User: A leucine on one of the target's loops sits ringed by binder side chains. The target is a ubiquitin-like protease family profile domain-containing protein from Dothideomycetes, possibly a single domain of it, and the minibinder has 82 residues.

Target: MAAIYVVIYLSCADDDKPHWCLYTIDDSGNELIFEALGSSGVTFRYNSRPVDMDKSLSEKQRVKIGRIEADVWPDIPSLFARVPMSSEVGWNCQNWVMQAISALKGENYLEEDERGVAYVQGKYQKKKEEF

Starting binder: MNPAVAVLKAVAKHNSPYDVVSAGKVLLRLGADVEVIKRFLREEYGSDEFVEKYERVKGKKLEEVYERLVKNYPEEVRRFLS

Computed backbone of the complex, before any changes:
Amino acid sequence: MAAIYVVIYLSCADDDKPHWCLYTIDDSGNELIFEALGSSGVTFRYNSRPVDMDKSLSEKQRVKIGRIEADVWPDIPSLFARVPMSSEVGWNCQNWVMQAISALKGENYLEEDERGVAYVQGKYQKKKEEF
Amino acid sequence: MNPAVAVLKAVAKHNSPYDVVSAGKVLLRLGADVEVIKRFLREEYGSDEFVEKYERVKGKKLEEVYERLVKNYPEEVRRFLS
Repeated sequence: MAAIYVVIYLSCADDDKPHWCLYTIDDSGNELIFEALGSSGVTFRYNSRPVDMDKSLSEKQRVKIGRIEADVWPDIPSLFARVPMSSEVGWNCQNWVMQAISALKGENYLEEDERGVAYVQGKYQKKKEEF
Repeated sequence: MNPAVAVLKAVAKHNSPYDVVSAGKVLLRLGADVEVIKRFLREEYGSDEFVEKYERVKGKKLEEVYERLVKNYPEEVRRFLS
């Protein structure tokens, strides 16, 4: 069993969109992040690594989006690695996070926290509409 | 080892590259050599990607980053400041 969150990092610039990642912590306390690293209109690459999120310098918010059962967990890293990256202007790490959540739901791998998913969806849609 | 590099390596061990960029901005304000910071980012991440992101980080909210840096990496920060 692992809990899964969207982590939103601090942004200090008016024209910067905050970095988002997916964060998981299992029952043994193993912590991982999964993210798209790159620049809109250039290229992105998939990154996954162990972390200690309590030592993060710029975590702003941690939104629980659900749980993943231990028996499906072995498929999760490869599922995330297969989420497409885009070099189009306007596509960024937040689009990747939303696509990865959609992939989890499409495979029925996510025991969804409906409030958390709705919060993230709402925050994602507001950013697209506001500027 | 350069004390700024020691801080950046410690942060990089447990954190996203975005945390390392933020730490680099705090270290710059504390008097670190910007070229040392940029070289670390280039070498650690294999390209100019995080050097470019480092250039875009503004000064706002760096006080919170500083407080967390001191809290989470007290020995490394102490050595940098000494």

What surrounds that leucine?

Expert: That is target L57, surrounded by binder V11, D19, V65, R68, L69 and Y73. The structures and binding effects discussed here are all computed, so experiments might show something different.

User: The first candidate has two binder mutations. S22 in helix 2 grazes target S58, and loop residue K60 grazes target C12. Any binding penalty from S22F/K60V?

Expert: None; the prediction is a large bonus, and this becomes the current lead. F22 rests against target L10, C12 and S58, while V60 meets target C12. The ring probably covers a largely nonpolar patch beyond serine's reach, though this pair cannot separate the two contributions.

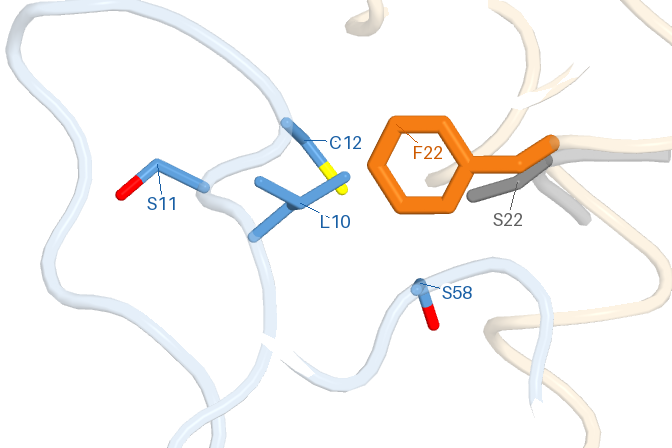
S22F, with the old side chain in gray, the new one in orange and target L10, S11, C12 and S58 in blue. In every panel, a dashed line is a polar contact in that particular model; some don't hold up in repeat predictions, and the text doesn't count them.

User: In the current lead, K61 in helix 5 has no lasting target contact. Does K61Y sacrifice binding strength?

Expert: No, predicted strength improves, and the mutation is carried forward. Y61 lies against target L10, which binder F22 also touches. A second ring plausibly shields that leucine from water better than a flexible, charged lysine does.

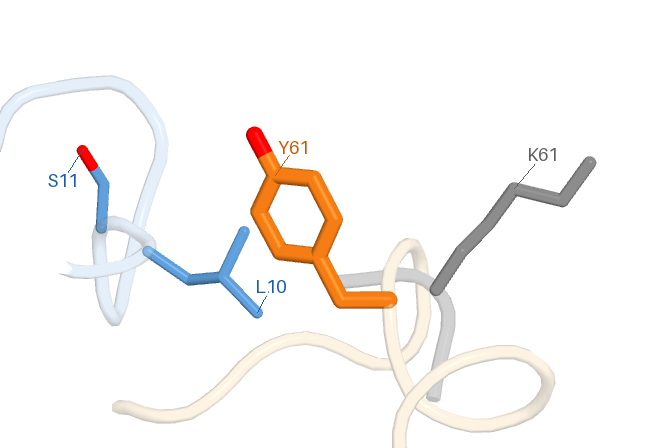
K61Y beside target L10 and S11.

User: Neither S47, in a loop, nor E52, in helix 4, keeps contact with the target. Does S47T/E52R make this a weaker binder?

Expert: No, modelled binding is about the same, so the current lead stays. Neither new residue engages the target, which may be why even a charge reversal is tolerated. Binder E49 loses its salt bridge to target R45 with no evident net cost.

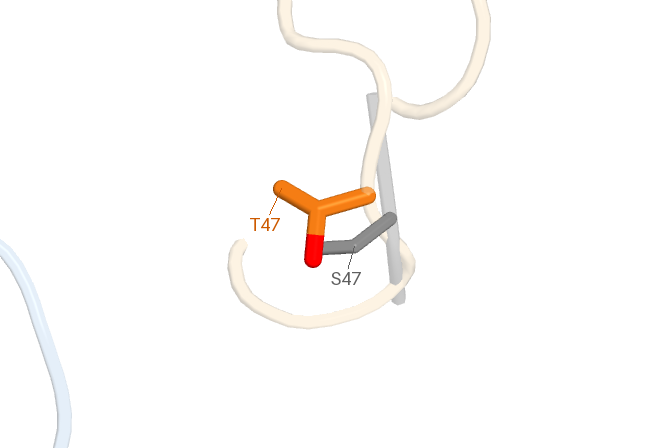
S47T, with no target residue near enough to draw.

User: L69 in helix 5 leans on target L57. What would you expect if L69N were tested?

Expert: Expect weaker binding, likely, so leucine stays. N69 still reaches target L57, but a polar amide is presumably a poor partner for that hydrocarbon side chain. A contact can survive while its chemistry worsens.

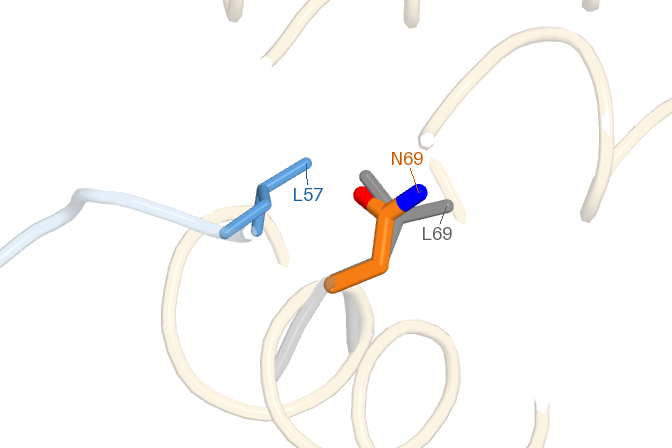
L69N next to target L57.

User: Back to S47, the loop residue with no steady partner. Any binding penalty from S47T alone?

Expert: None is predicted, and no bonus either, so serine remains. T47 just brushes target R45, apparently too lightly for the added methyl group to matter.

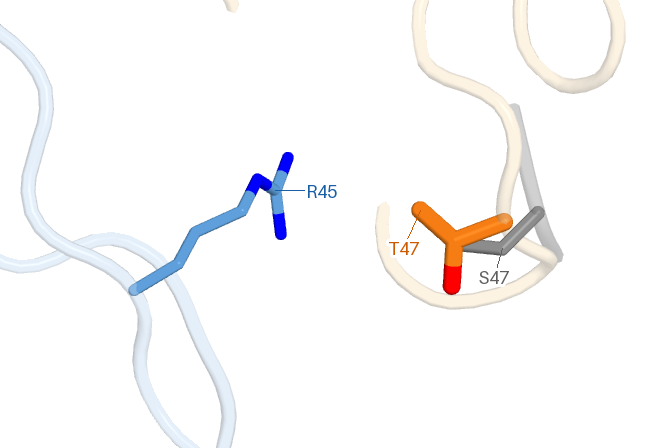
S47T near target R45.

User: R56 in helix 4 forms salt bridges with target D15 and D16, and Y61 covers target L10. Does R56F/Y61I sacrifice binding strength?

Expert: Yes, computed strength drops, and the pair is set aside. F56 lies against target C12, A13 and D16 but cannot pair charges, while I61 loses steady contact with the target. Either loss, or both, could be responsible.

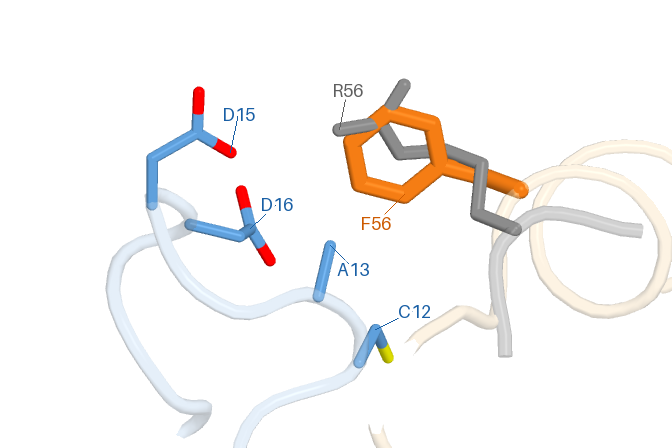
R56F with target C12, A13, D15 and D16.

User: R68 in helix 5 rests on target L57 and hydrogen-bonds to the backbone of target L57 and E59. Does R68K weaken the binder?

Expert: No, predicted binding is essentially unchanged, and the current lead keeps arginine. K68 still lies along target L57 and bonds to the backbone of target E59, so another long, positive side chain seems sufficient.

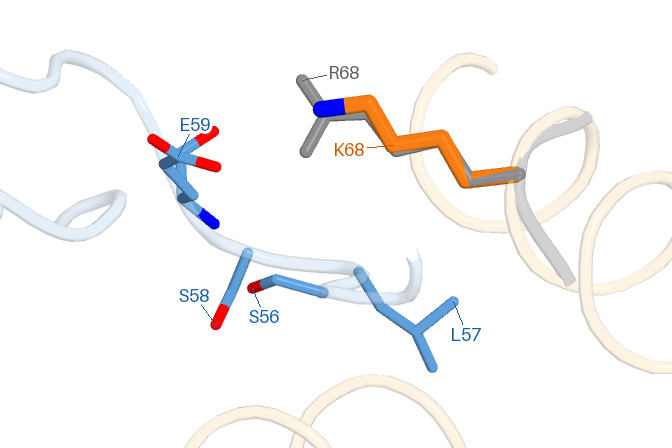
R68K alongside target S56, L57, S58 and E59.

User: N72, also in helix 5, touches target K55 and hydrogen-bonds to its backbone. What would you expect from N72R?

Expert: Expect roughly unchanged binding, so it is not adopted. R72 contacts target D54 and K55, and its hydrogen bond goes to the backbone of target D54 instead. That looks like an even trade.

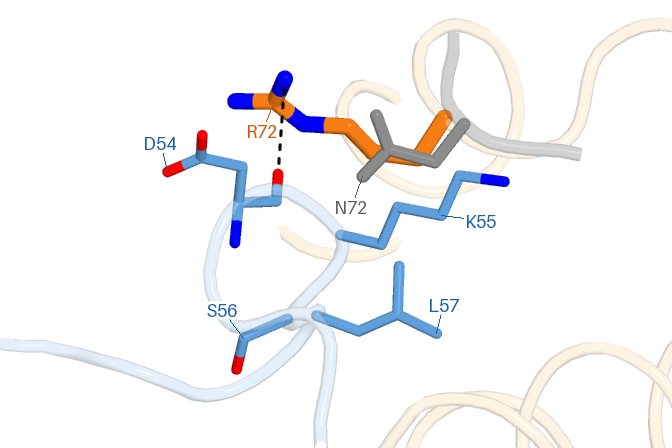
N72R with target D54, K55, S56 and L57.

User: F22 in helix 2 spans target L10, C12 and S58. Any binding penalty from F22I?

Expert: Yes, a predicted penalty, so phenylalanine stays. Of those partners, I22 retains only target C12. Being hydrophobic appears insufficient here; the patch seems to need the ring's reach and breadth.

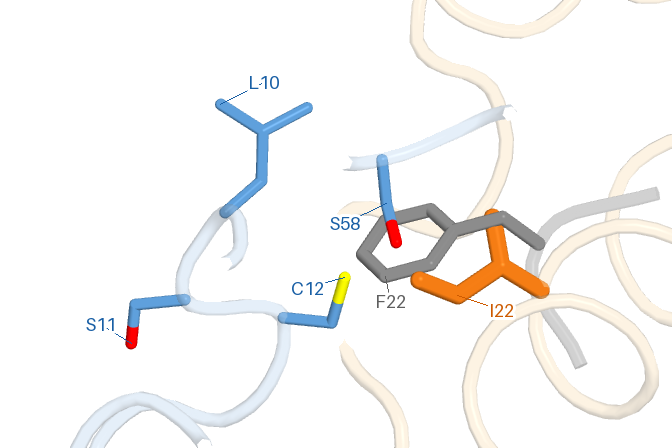
F22I facing target L10, S11, C12 and S58.

User: K53 in helix 4 donates a hydrogen bond to the backbone of target G38. Does K53L sacrifice binding strength?

Expert: No, modelled strength is preserved, and the current lead stands. L53 loses that bond and only skims target C12. The bond may be worth little, or changes elsewhere may compensate, such as a new hydrogen bond from binder S16 to target E35.

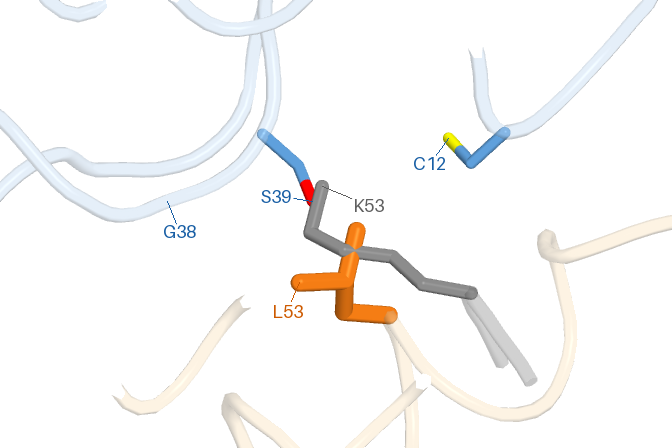
K53L near target C12, G38 and S39.

User: Binder Y45 in helix 3 makes only glancing contact with target R45. Does Y45R make this a weaker binder?

Expert: Yes, weaker by prediction, so tyrosine is retained. The new arginine sits close to target R49, and repulsion between the positive charges is the likely cause. Even a marginal position can introduce an unfavorable interaction.

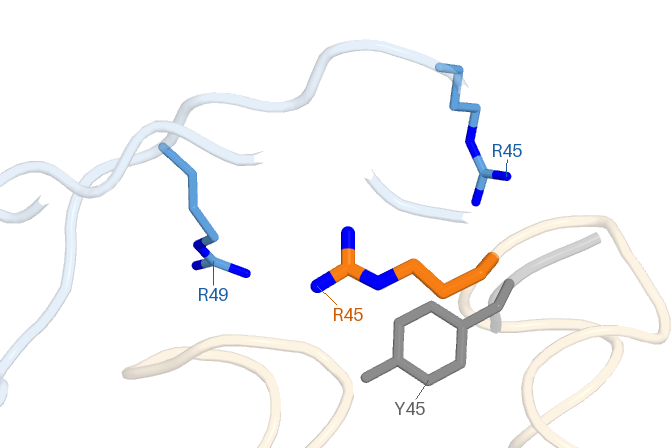
Binder mutation Y45R beside target R45 and R49.

User: Loop residue H14 shares a backbone-to-backbone hydrogen bond with target D52, while V60 has no steady target contact in the current lead. What would you expect from H14E/V60K?

Expert: Expect stronger binding, probably, and this candidate becomes the current lead. E14 keeps the backbone bond and adds a salt bridge to target K55, despite lying near the like charge of target D52. The restored K60 now pairs with target D14. Charge matching could explain the gain, but neither mutation can be credited alone.

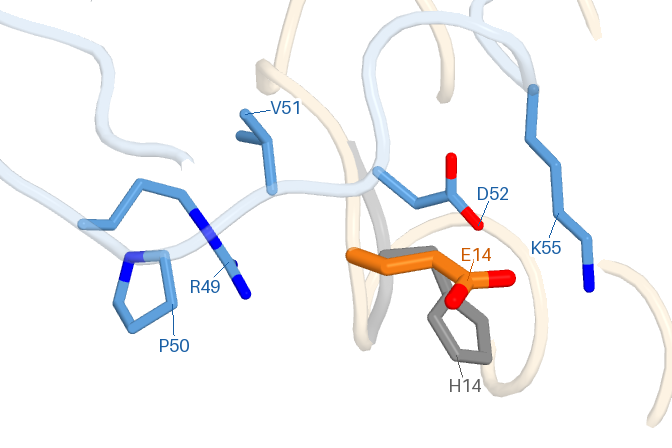
H14E with target R49, P50, V51, D52 and K55.

User: Binder loop residue V57 touches target C12, and L69 sits against target L57. Any binding penalty from V57L/L69M?

Expert: None in the predictions, and no bonus either, so neither is kept. Both replacements hold the same partners. Set beside L69N, this suggests that position 69 depends more on nonpolar character than on exact shape.

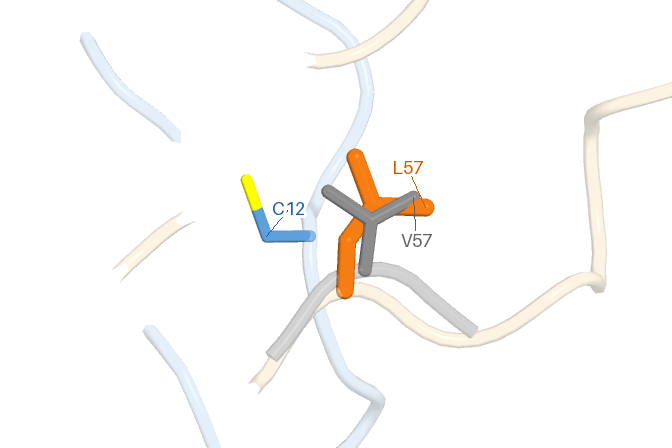
Binder mutation V57L next to target C12.

User: Loop residue K58 contacts target A13 and bonds backbone to backbone with target C12, while Y61 rests on target L10. Does K58V/Y61I sacrifice binding strength?

Expert: Yes, predicted strength is sacrificed, and the current lead stays. V58 keeps both interactions and I61 still reaches target L10, so the contacts do not explain the drop. Both candidates containing Y61I fare worse, which casts suspicion on losing the ring, although neither isolates it.

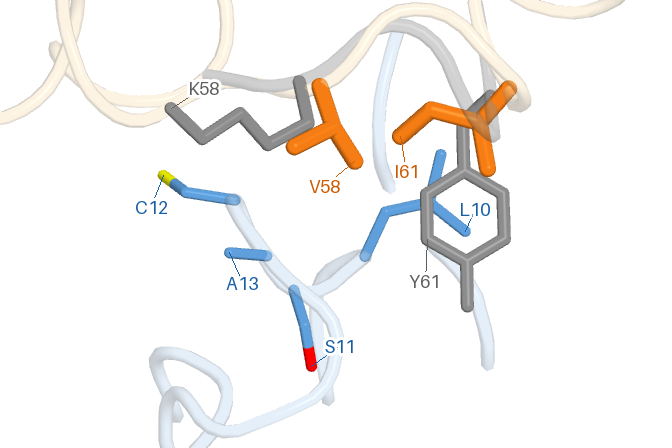
K58V/Y61I along target L10, S11, C12 and A13.

User: E14 has its backbone bond to target D52 and its salt bridge to target K55. Does E14T weaken the binder?

Expert: No, computed binding is about level, and glutamate stays. T14 keeps the backbone bond while shedding both the salt bridge and the like-charge encounter with target D52, effects that may cancel. The H14E/V60K gain therefore seems not to require a negative charge here.

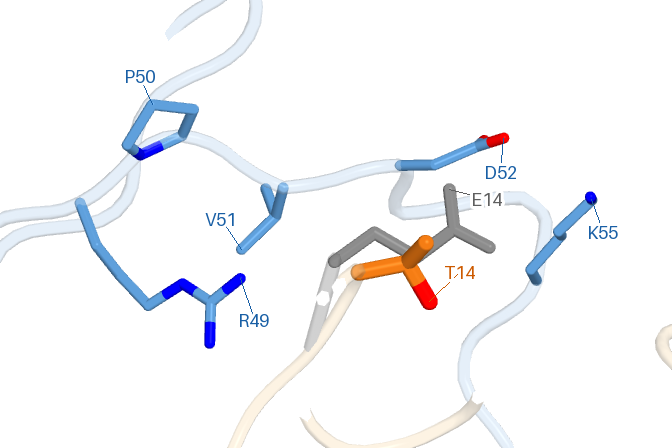
E14T beside target R49, P50, V51, D52 and K55.

User: R56 in helix 4 still pairs with target D15 and D16. What would you expect if R56K were tested?

Expert: Expect much the same binding, with no change of lead. K56 only brushes target C12, A13 and D16. The salt bridges may add little, or a positive charge near this acidic loop may be enough.

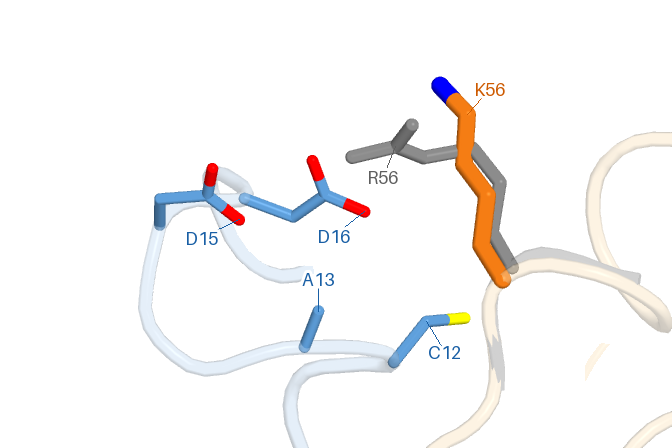
R56K near target C12, A13, D15 and D16.

User: Loop residue N15 lightly touches target R49, V51, D52 and K55 through L57, and N72 bonds to the backbone of target K55. Any binding penalty from N15L/N72R?

Expert: Neither penalty nor bonus is predicted, so the pair is left out. L15 settles against target K55 and S56, with a backbone hydrogen bond to target R49. R72 bonds to the backbone of target D54 and S56. Why these added contacts bring no gain is unclear.

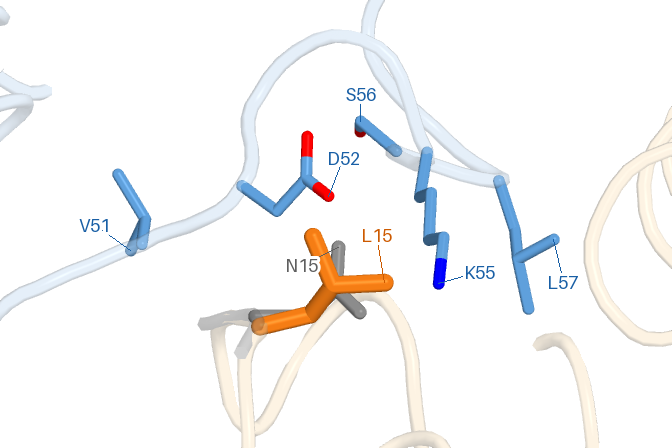
N15L among target V51, D52, K55, S56 and L57.

User: In helix 4, K53 now hydrogen-bonds to target S39 and the backbone of target G38, while R56 bridges to target D15 and D16. Does K53L/R56K sacrifice binding strength?

Expert: No, predicted strength holds, and the current lead is unchanged. L53 rests on target C12, and K56 grazes target C12 and S39. The lost polar links seem dispensable, though binder Y18 may compensate by meeting target Y9 and bonding to the backbone of target L10.

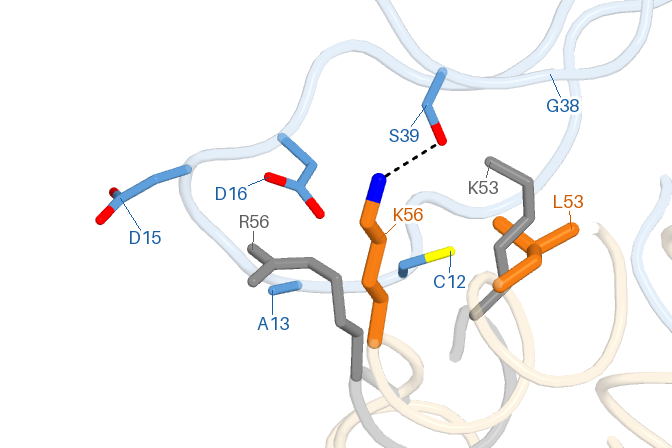
K53L/R56K with target C12, A13, D15, D16, G38 and S39.

User: Which candidate ranks highest overall?

Expert: The one carrying H14E/S22F/K61Y, with position 60 back at its starting lysine. It is predicted to bind far better than the start, and its interface is modelled with confidence.

Its sequence: MNPAVAVLKAVAKENSPYDVVFAGKVLLRLGADVEVIKRFLREEYGSDEFVEKYERVKGKYLEEVYERLVKNYPEEVRRFLS

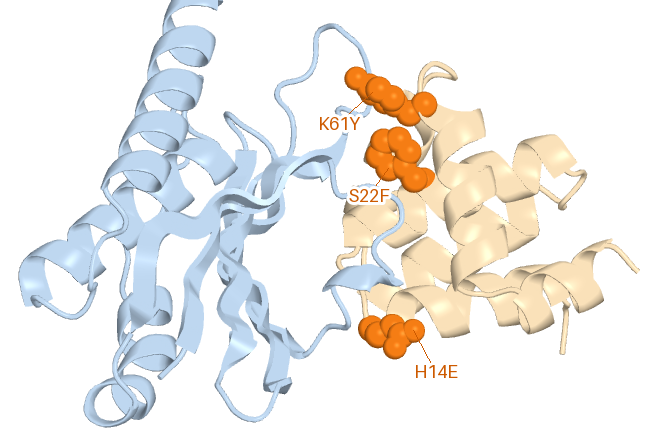
The whole complex, with the target pale blue, the binder pale orange and the side chains that differ from the start as orange spheres.

User: So what does this target want from a binder?

Expert: The predictions favor covering two nonpolar areas. At target L10 and C12, they favor aromatic rings: phenylalanine at binder position 22 and tyrosine at 61. At target L57, they favor leucine or methionine at 69, accompanied by V11, Y73 and a long, positive side chain at 68.

Around these areas, the modelled binder uses D19 to hydrogen-bond with target S56 and S58, and backbone bonds from positions 14 and 58 to target D52 and C12, though no candidate tests their removal. Lysine at 60, facing target D14, is favored in combination with glutamate or threonine at 14. Binder positions 47, 53 and 72 tolerate the substitutions tried, and 56 accepts lysine.

The predictions argue against a polar amide at 69, a smaller branched residue at 22 and a positive charge at 45 near target R49. Less certainly, they also argue against giving up the ring at 61.